# Fitting an antibody to an acidic, partly greasy helix

How does a binder cover hydrophobic side chains without stranding the charges between them? This site on the Stage 0 sporulation protein A homolog poses that problem. It centres on a helix where leucines and a proline lie among carboxylates, which are costly to take out of water.

Target sequence: MKTILYVDDNPLDIELTLEAIKENQILNPIIVANDGLEALAYLKSEGIYAKRKPGNPCMVLLDLKMPRMDGLEFLAIVKKAENYKRIPVILLTSSREESDLIKGYNLGVNAYVVKPLDFLALIEVVKQIGIFWAIINELPSE

Starting antibody Fv: VH: QITLKESGPTLVKPTQTLTLTCTFSGFQNKYSKNIMSWIRQPPGKALEWLASIDDDDDKYYNPSLKSRLTVTKDTSKNQVVLTMTNMDPVDTATYYCAREVDHTFLYWGQGTLVTVSS VL: DIQMTQSPSSLSTSVGDRVTITCRASQDIDDELAWYQQKPGKAPKLLIYDATKLLSGVASRFSGSGSGTDFTFTISSLQPEDVATYFCQQAYSSSPTFGQGTKLEIK

Predicted structure:
């Protein structure tokens, strides 16, 4: 699937990220989950996602700090699950200092990006981790 | 791309009612409410939030001014209208329309200067 | 209302200097503070939200820090285009309020 699962509870982060992605003609379907429990429900097709089309997203954009189930708890569950452990994960951080600290924990994520995510940062990251093929991009007709 | 533009009179007499219109476009984010706000700035002074209105037609007013303020919207025209009664020379300011997300003003119009004078 | 007090009210310094502006809230606002830049004759521009997060396209020389009641805005190396008035704003309550502003000039 070419759906992007975006896990973040901050309204400004979400607004800015979605505007940057959509304004730059990235056409991938985006599902926003506001915590790790909702993100897991999406992956498992449970709860409000019970009717969703089966299949893994092409990538997960994951914020660490969220209510109920934070990003580290979510990541630990996903990386142990055979069905989900190969899903590319891009970890969203609040600063470069936080990114550098978190890299030392060896979390099994594919990349780290400082929030808010913009178009160029997303494209660079997906190229870096070898998943640029998953991006649906269409130039404006005019 | 989000655009906001304020329109209305530039000169108002004391005691009259000011009516300003904000025309906007580009808000298509279904994951957050589209909240539009009015903020003013007297010359050389601090910004002051006046009112906000969201997609559910919930309205929020600065408590110190709420008796003088009315905010409404016309979704068919992508417009938000501010009405402020009993204008006084101290109300002379540049009036801005802004897109509000989580009580923060992300995008602003160019502003319109309203002078209150005899 | 939550009062926001900025200091200094004005600042004149040289290109390349480090600039520090402070903002104090009259009560604990967690990290829900924004910083705006306003150039003469223009609308304010949001630079920083949630005390520390830079908007896309904002130069990396700008930064913010703090939580609770005391917040700091920093320009690491002042550039000529940074001449402006800078405002803090609390986004904690449903009645947002702004600091009085700091006018930044170059000597």
């Amino acid at each position: 699937m070419k759906t992007i699962l975006y896990v973040d509870d901050n309204p400004l982060d979400i607004e800015l990220t979605l505007e940057a992605i959509k304004e730059n003609q990235i056409l991938n379907p985006i599902i926003v989950a506001n915590d790790g429990l909702e993100a897991l429900a999406y992956l498992k097709s449970e709860g409000i996602y019970a009717k969703r089309k089966p299949g893994n997203p092409c990538m997960v954009l994951l914020d660490l700090k969220m209510p109920r189930m934070d990003g580290l708890e979510f990541l630990a569950i996903v990386k142990k699950a055979e069905n989900y452990k190969r899903i590319p994960v891009i970890l969203l951080t609040s600063s470069r200092e936080e990114s550098d600290l978190i890299k030392g924990y060896n979390l099994g994520v594919n990349a780290y990006v400082v929030k808010p995510l913009d178009f160029l940062a997303l494209i660079e990251v997906v190229k870096q981790i070898g998943i640029f093929w998953a991006i649906i991009n269409e130039l404006p007709s005019e | 791309q989000i655009t906001l533009k304020e329109s209305g009179p530039t000169l108002v007499k004391p005691t009259q009612t000011l009516t300003l219109t904000c025309t906007f476009s580009g808000f298509q984010n279904k994951y957050s409410k589209n909240i539009m706000s009015w903020i003013r700035q007297p010359p050389g002074k601090a910004l002051e939030w006046l009112a906000s209105i969201d997609d559910d037609d919930d309205k929020y007013y600065n408590p110190s001014l709420k008796s003088r303020l009315t905010v409404t919207k016309d979704t068919s025209k992508n417009q938000v209208v501010l009405t402020m009664t009993n204008m006084d020379p101290v109300d002379t300011a540049t009036y801005y329309c802004a897109r509000e997300v989580d009580h923060t003003f992300l995008y602003w119009g160019q502003g319109t200067l309203v002078t209150v004078s005899s | 209302d939550i009062q926001m007090t900025q200091s200094p009210s004005s600042l004149s310094t040289s290109v390349g200097d480090r600039v520090t502006i402070t903002c104090r809230a009259s009560q604990d606002i967690d990290d829900e503070l924004a910083w705006y830049q306003q150039k003469p004759g223009k609308a304010p521009k949001l630079l920083i939200y949630d005390a520390t997060k830079l908007l896309s396209g904002v130069a990396s020389r700008f930064s913010g820090s703090g939580s609770g009641t005391d917040f700091t805005f920093t320009i690491s190396s002042l550039q000529p285009e940074d001449v402006a008035t800078y405002f803090c704003q609390q986004a904690y309550s449903s009645s947002p309020t702004f600091g009085q502003g700091t006018k930044l000039e170059i000597k």

Numbering is sequential along each chain. Antibody residues are marked heavy-chain or light-chain, and all others belong to the target. Every structure and outcome here is computed from a modelled interface, not measured. Each candidate is made from, and compared with, the incumbent, the best design so far.

## 1. Heavy-chain Y31→W

Does this CDR-H1 replacement bind better or worse than the start?

Result: Neither; predicted binding is about the same, and tyrosine stays. Tyrosine rests against L18 and V32 and hydrogen-bonds to the I30 backbone. Tryptophan covers I14 and L18 instead, while heavy-chain S32 loses its bond to E15. The broader ring may offset the missing bonds.

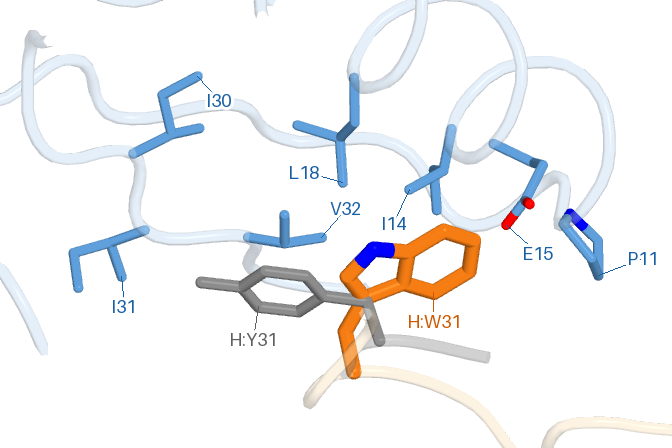
Heavy-chain Y31→W, old side chain gray and new orange, with target I14, L18, I30 and V32 in blue. Only one of the repeated predictions is pictured each time, with dashes for its possible hydrogen bonds; only those that persist from model to model count as bonds in the text.

## 2. Heavy-chain S32→N

Should asparagine in CDR-H1 strengthen or weaken binding?

Result: It is predicted to strengthen it, and this candidate becomes the incumbent. Serine hydrogen-bonds only to E15. The longer amide keeps that partner, touches P11 and bonds to its backbone. This apparently outweighs a new approach of light-chain D50 to the similarly charged D13.

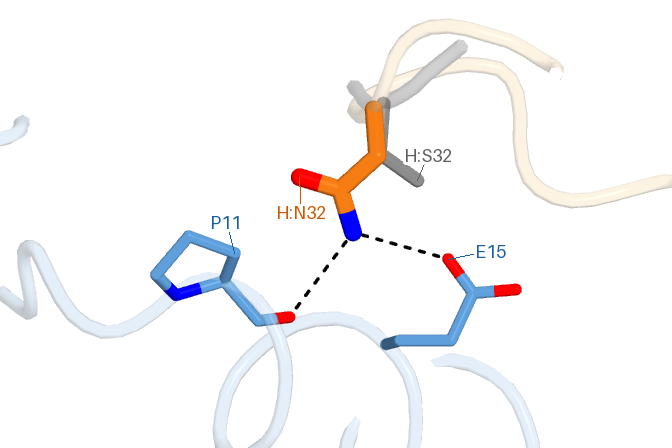
Heavy-chain S32→N beside target P11 and E15.

## 3. Heavy-chain N32→G

With glycine here, is binding increased, decreased or unchanged?

Result: Predicted binding is sharply decreased, so asparagine stays. No reliable bound arrangement emerges. Glycine has no side chain to offer P11 or E15, and it may also loosen the loop.

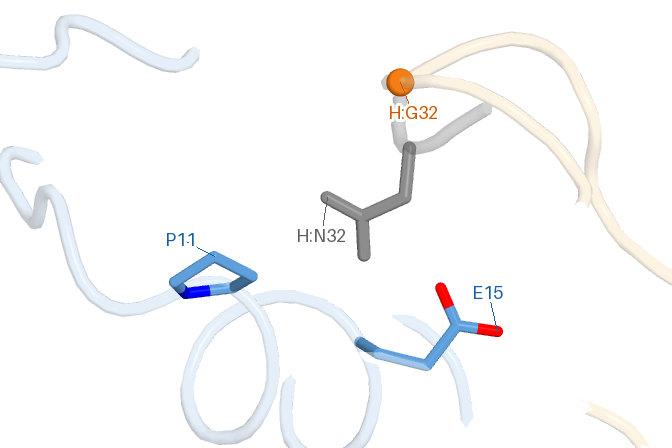
Heavy-chain N32→G with target P11 and E15.

## 4. Light-chain K53→Q

Is this CDR-L2 candidate worse than the incumbent?

Result: Yes, it is predicted to be worse. Lysine forms a salt bridge with D13, although it sits near the positive K115. Neutral glutamine gives up both and leans on S94. The bridge seems worth more than relief from repulsion, and lysine stays.

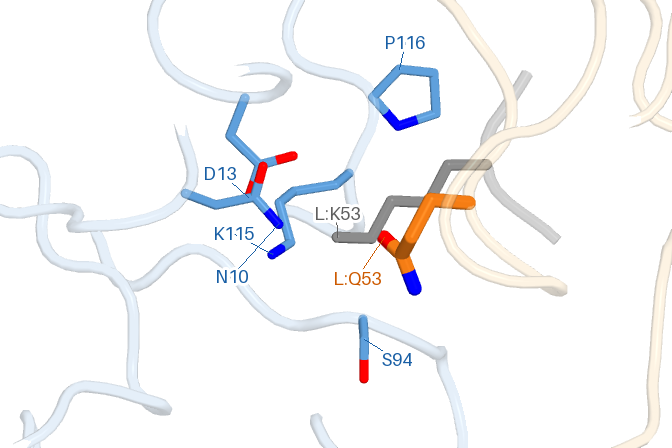
Light-chain K53→Q among target D13, S94 and K115.

## 5. Light-chain E32→R

Is reversing this CDR-L1 charge going to weaken binding?

Result: No, predicted binding improves, and arginine is carried forward. Glutamate makes no lasting contact, and arginine only grazes L12, so direct contacts explain little. Light-chain D50 no longer crowds D13, however, and a positive charge plausibly suits this acidic surface.

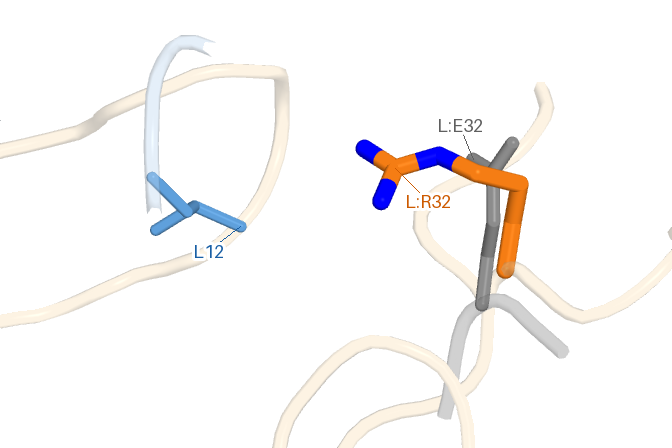
Light-chain E32→R near target L12.

## 6. Light-chain Y49→H

Would histidine at this framework position bind better or worse?

Result: Far worse in the prediction, and tyrosine stays. Its ring lies across L12, L16 and P116, and it hydrogen-bonds to D13. Smaller, more polar histidine probably cannot do both jobs, though the model settles on no dependable complex to inspect.

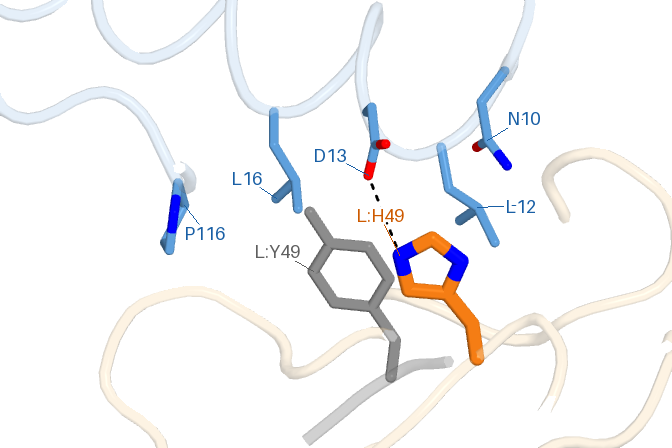
Light-chain Y49→H with target L12, D13, L16 and P116.

## 7. Heavy-chain Y31→L

Should exchanging the ring for leucine strengthen or weaken binding?

Result: It is predicted to weaken it, so the incumbent stands. Leucine still meets L18 and V32 but cannot bond to the I30 backbone. Elsewhere, heavy-chain L106 gains L12 and heavy-chain Y107 loses its packing against E19. Since tryptophan lacks the backbone bond without penalty, aromatic surface may be what leucine is missing.

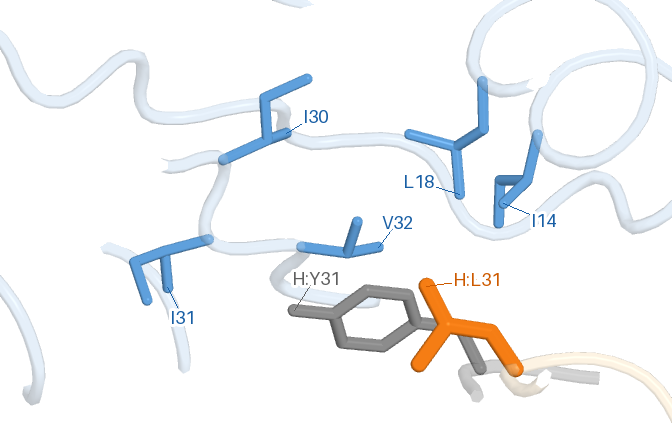
Heavy-chain Y31→L beside target L18, I30 and V32.

## 8. Heavy-chain F27→I + light-chain K53→Y

Does this pair leave binding increased, decreased or unchanged?

Result: Decreased, by prediction, and neither is kept. In CDR-H1, phenylalanine lies against E19 and K22, whereas isoleucine holds no consistent contact. The new tyrosine touches S94 and K115 but forfeits lysine's bridge to D13. Either loss could be responsible.

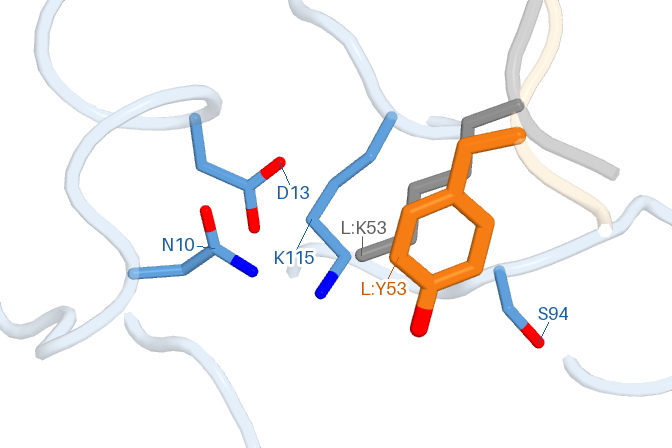
Light-chain K53→Y among target D13, S94 and K115.

## 9. Light-chain Y49→R

Is arginine here worse than the incumbent's tyrosine?

Result: Yes, predicted binding is far worse, and the candidate is set aside. It finds no convincing placement on the target. Arginine could in principle pair with D13, but a flexible, charged chain is probably a poor substitute for a ring over L12, L16 and P116.

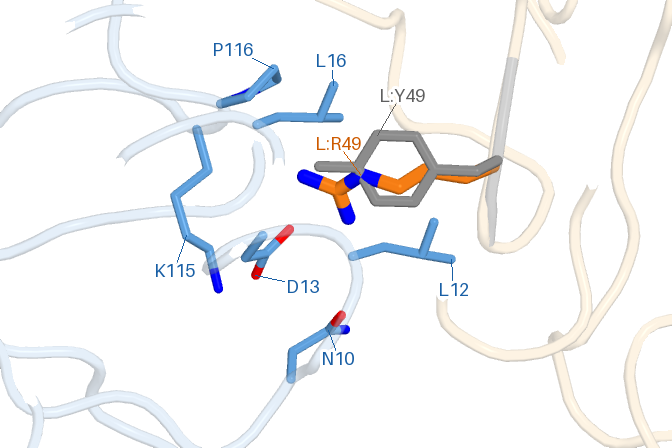
Light-chain Y49→R, overlaid on the incumbent's pose, with target L12, D13, L16 and P116.

## 10. Heavy-chain Y107→N

Is this CDR-H3 candidate going to bind worse?

Result: No, it is expected to bind about equally, and the incumbent stays. Tyrosine touches and hydrogen-bonds to E19, while asparagine loses hold of it. Neighbours may compensate: heavy-chain R99 gains a salt bridge to E19 and packing against E15, and heavy-chain Q28 meets K22.

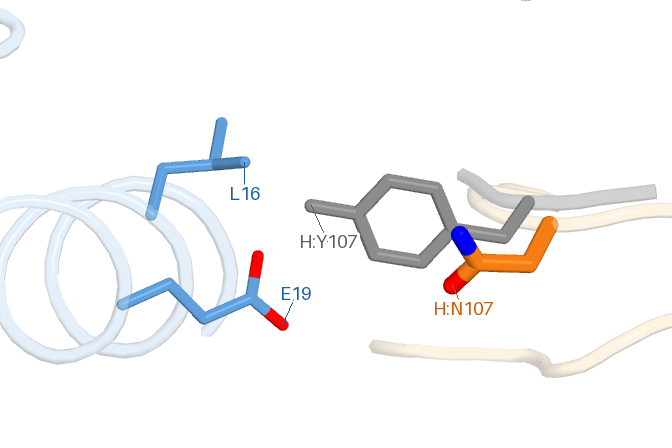
Heavy-chain Y107→N near target L16 and E19.

## 11. Heavy-chain Y31→S

Does a hydroxyl without the ring bind better or worse?

Result: Worse; predicted binding drops, and tyrosine remains. Serine touches V32 but loses L18 and the I30 backbone bond. Heavy-chain I2 gains contact with E19, while heavy-chain Y107 loses its bond there. Again, a large ring seems to fill this space best.

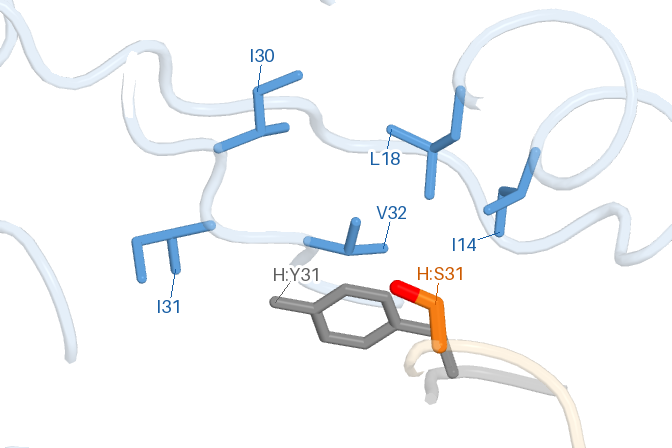
Heavy-chain Y31→S beside target L18, I30 and V32.

## 12. Heavy-chain N29→E + heavy-chain V101→H

Should these CDR-H1 and CDR-H3 replacements strengthen or weaken binding?

Result: They are predicted to weaken it greatly, and both are dropped. In the incumbent, asparagine bonds to E15 and touches L18, while valine nestles among P11, L12 and E15. Glutamate might repel E15 and histidine might crowd the helix, but the pair yields no trustworthy structure, and neither is tested alone.

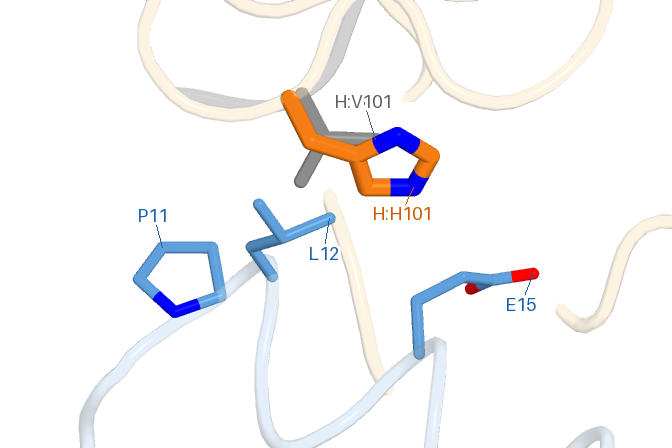
Heavy-chain V101→H with target P11, L12 and E15.

## 13. Heavy-chain L106→I + light-chain Y49→F

Is binding increased, decreased or unchanged by these two replacements?

Result: Computed binding is greatly decreased, so neither stays. Phenylalanine preserves the contacts with L12, L16 and P116 but lacks the hydroxyl that bonds to D13. In CDR-H3, isoleucine trades leucine's L16 contact for L12 and E15. A carboxylate deprived of a partner, the shifted packing, or both may explain the fall.

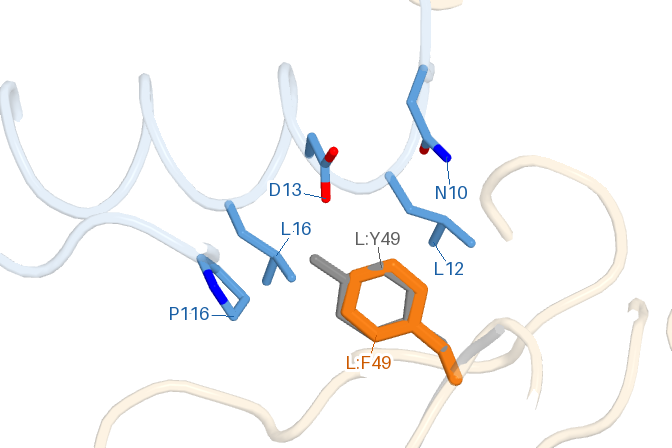
Light-chain Y49→F with target L12, D13, L16 and P116.

## 14. Heavy-chain N32→M + light-chain K53→D

Is this combination worse than the incumbent?

Result: Yes, far worse as modelled, and it is discarded. Methionine touches P11, I14 and E15 without asparagine's hydrogen bonds. Aspartate finds a salt bridge with K65 but puts negative charge beside D13, lysine's former partner. Packing also shifts: heavy-chain F27 gains E15, heavy-chain Y31 gains I30, heavy-chain D102 loses L12, and P116 passes from light-chain Y49 to light-chain S56. The new contacts apparently cannot repay the lost polar pairings, though the blame cannot be divided.

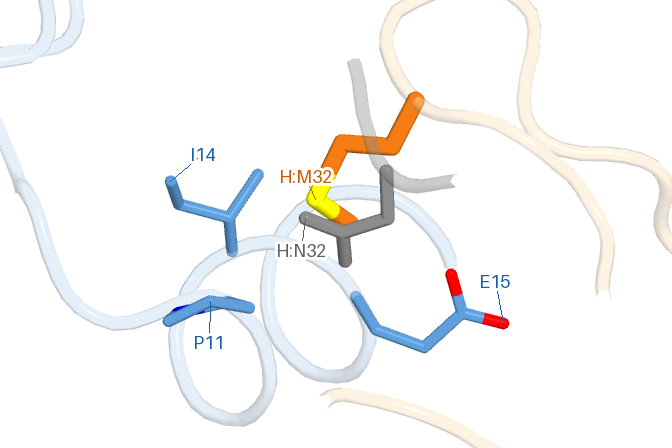
Heavy-chain N32→M beside target P11, I14 and E15.

## 15. Heavy-chain M36→I + light-chain L55→M

Is this pair going to bind worse?

Result: No, it is predicted to bind better, and both replacements are kept. In CDR-L2, leucine only brushes L16, whereas the longer methionine settles against it. Heavy-chain position 36, in CDR-H1, has no persistent target contact either way but might adjust the loops from within. Heavy-chain L106 also gains L12, and heavy-chain Q1 gains a backbone hydrogen bond to E19. Neither replacement can take sole credit.

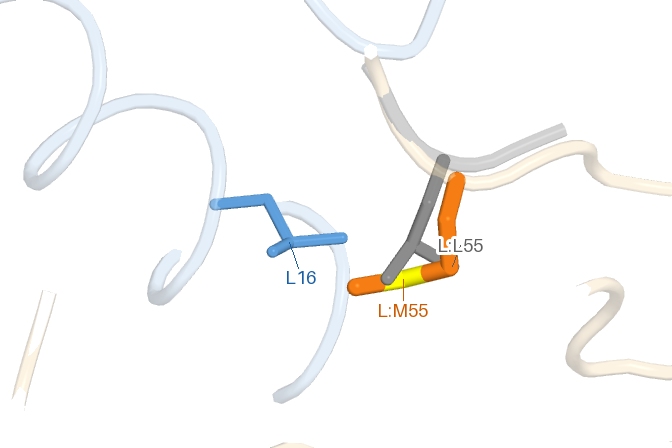
Light-chain L55→M next to target L16.

## What does this target want?

The best design overall carries heavy-chain S32→N + heavy-chain M36→I + light-chain E32→R + light-chain L55→M. It is predicted to bind far better than the start, with a confidently modelled interface.

Its sequence: VH: QITLKESGPTLVKPTQTLTLTCTFSGFQNKYNKNIISWIRQPPGKALEWLASIDDDDDKYYNPSLKSRLTVTKDTSKNQVVLTMTNMDPVDTATYYCAREVDHTFLYWGQGTLVTVSS VL: DIQMTQSPSSLSTSVGDRVTITCRASQDIDDRLAWYQQKPGKAPKLLIYDATKLMSGVASRFSGSGSGTDFTFTISSLQPEDVATYFCQQAYSSSPTFGQGTKLEIK

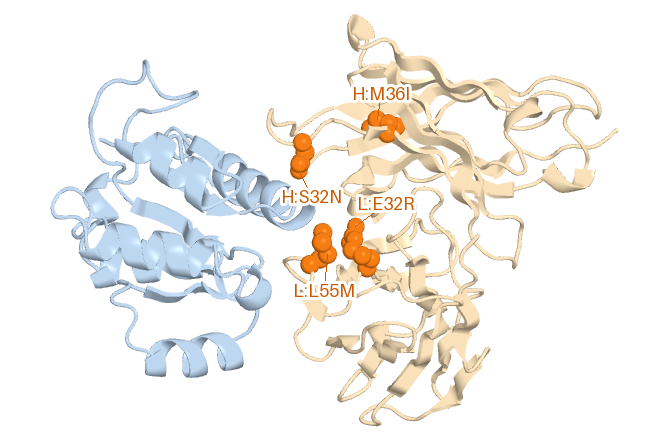
The final complex, target pale blue and antibody pale orange, with side chains that differ from the start as orange spheres.

The predictions favor giving the target's carboxylates polar partners. E15 takes hydrogen bonds from heavy-chain N29 and N32 and a salt bridge from heavy-chain R99. D13 pairs with light-chain K53 and the hydroxyl of light-chain Y49. E19 appears more forgiving about its partner, and at light-chain position 32, arginine is favored over glutamate.

Between these charges, the predictions favor close hydrophobic cover: a large aromatic at heavy-chain position 31 against L18, compact heavy-chain V101 over P11 and L12, and light-chain Y49, light-chain M55 and heavy-chain L106 around L16. They argue against shrinking heavy-chain position 31, putting glycine at heavy-chain position 32, replacing light-chain Y49 or neutralizing light-chain K53. More tentatively, since the evidence comes from paired replacements, they disfavor new acidic side chains beside D13 or E15.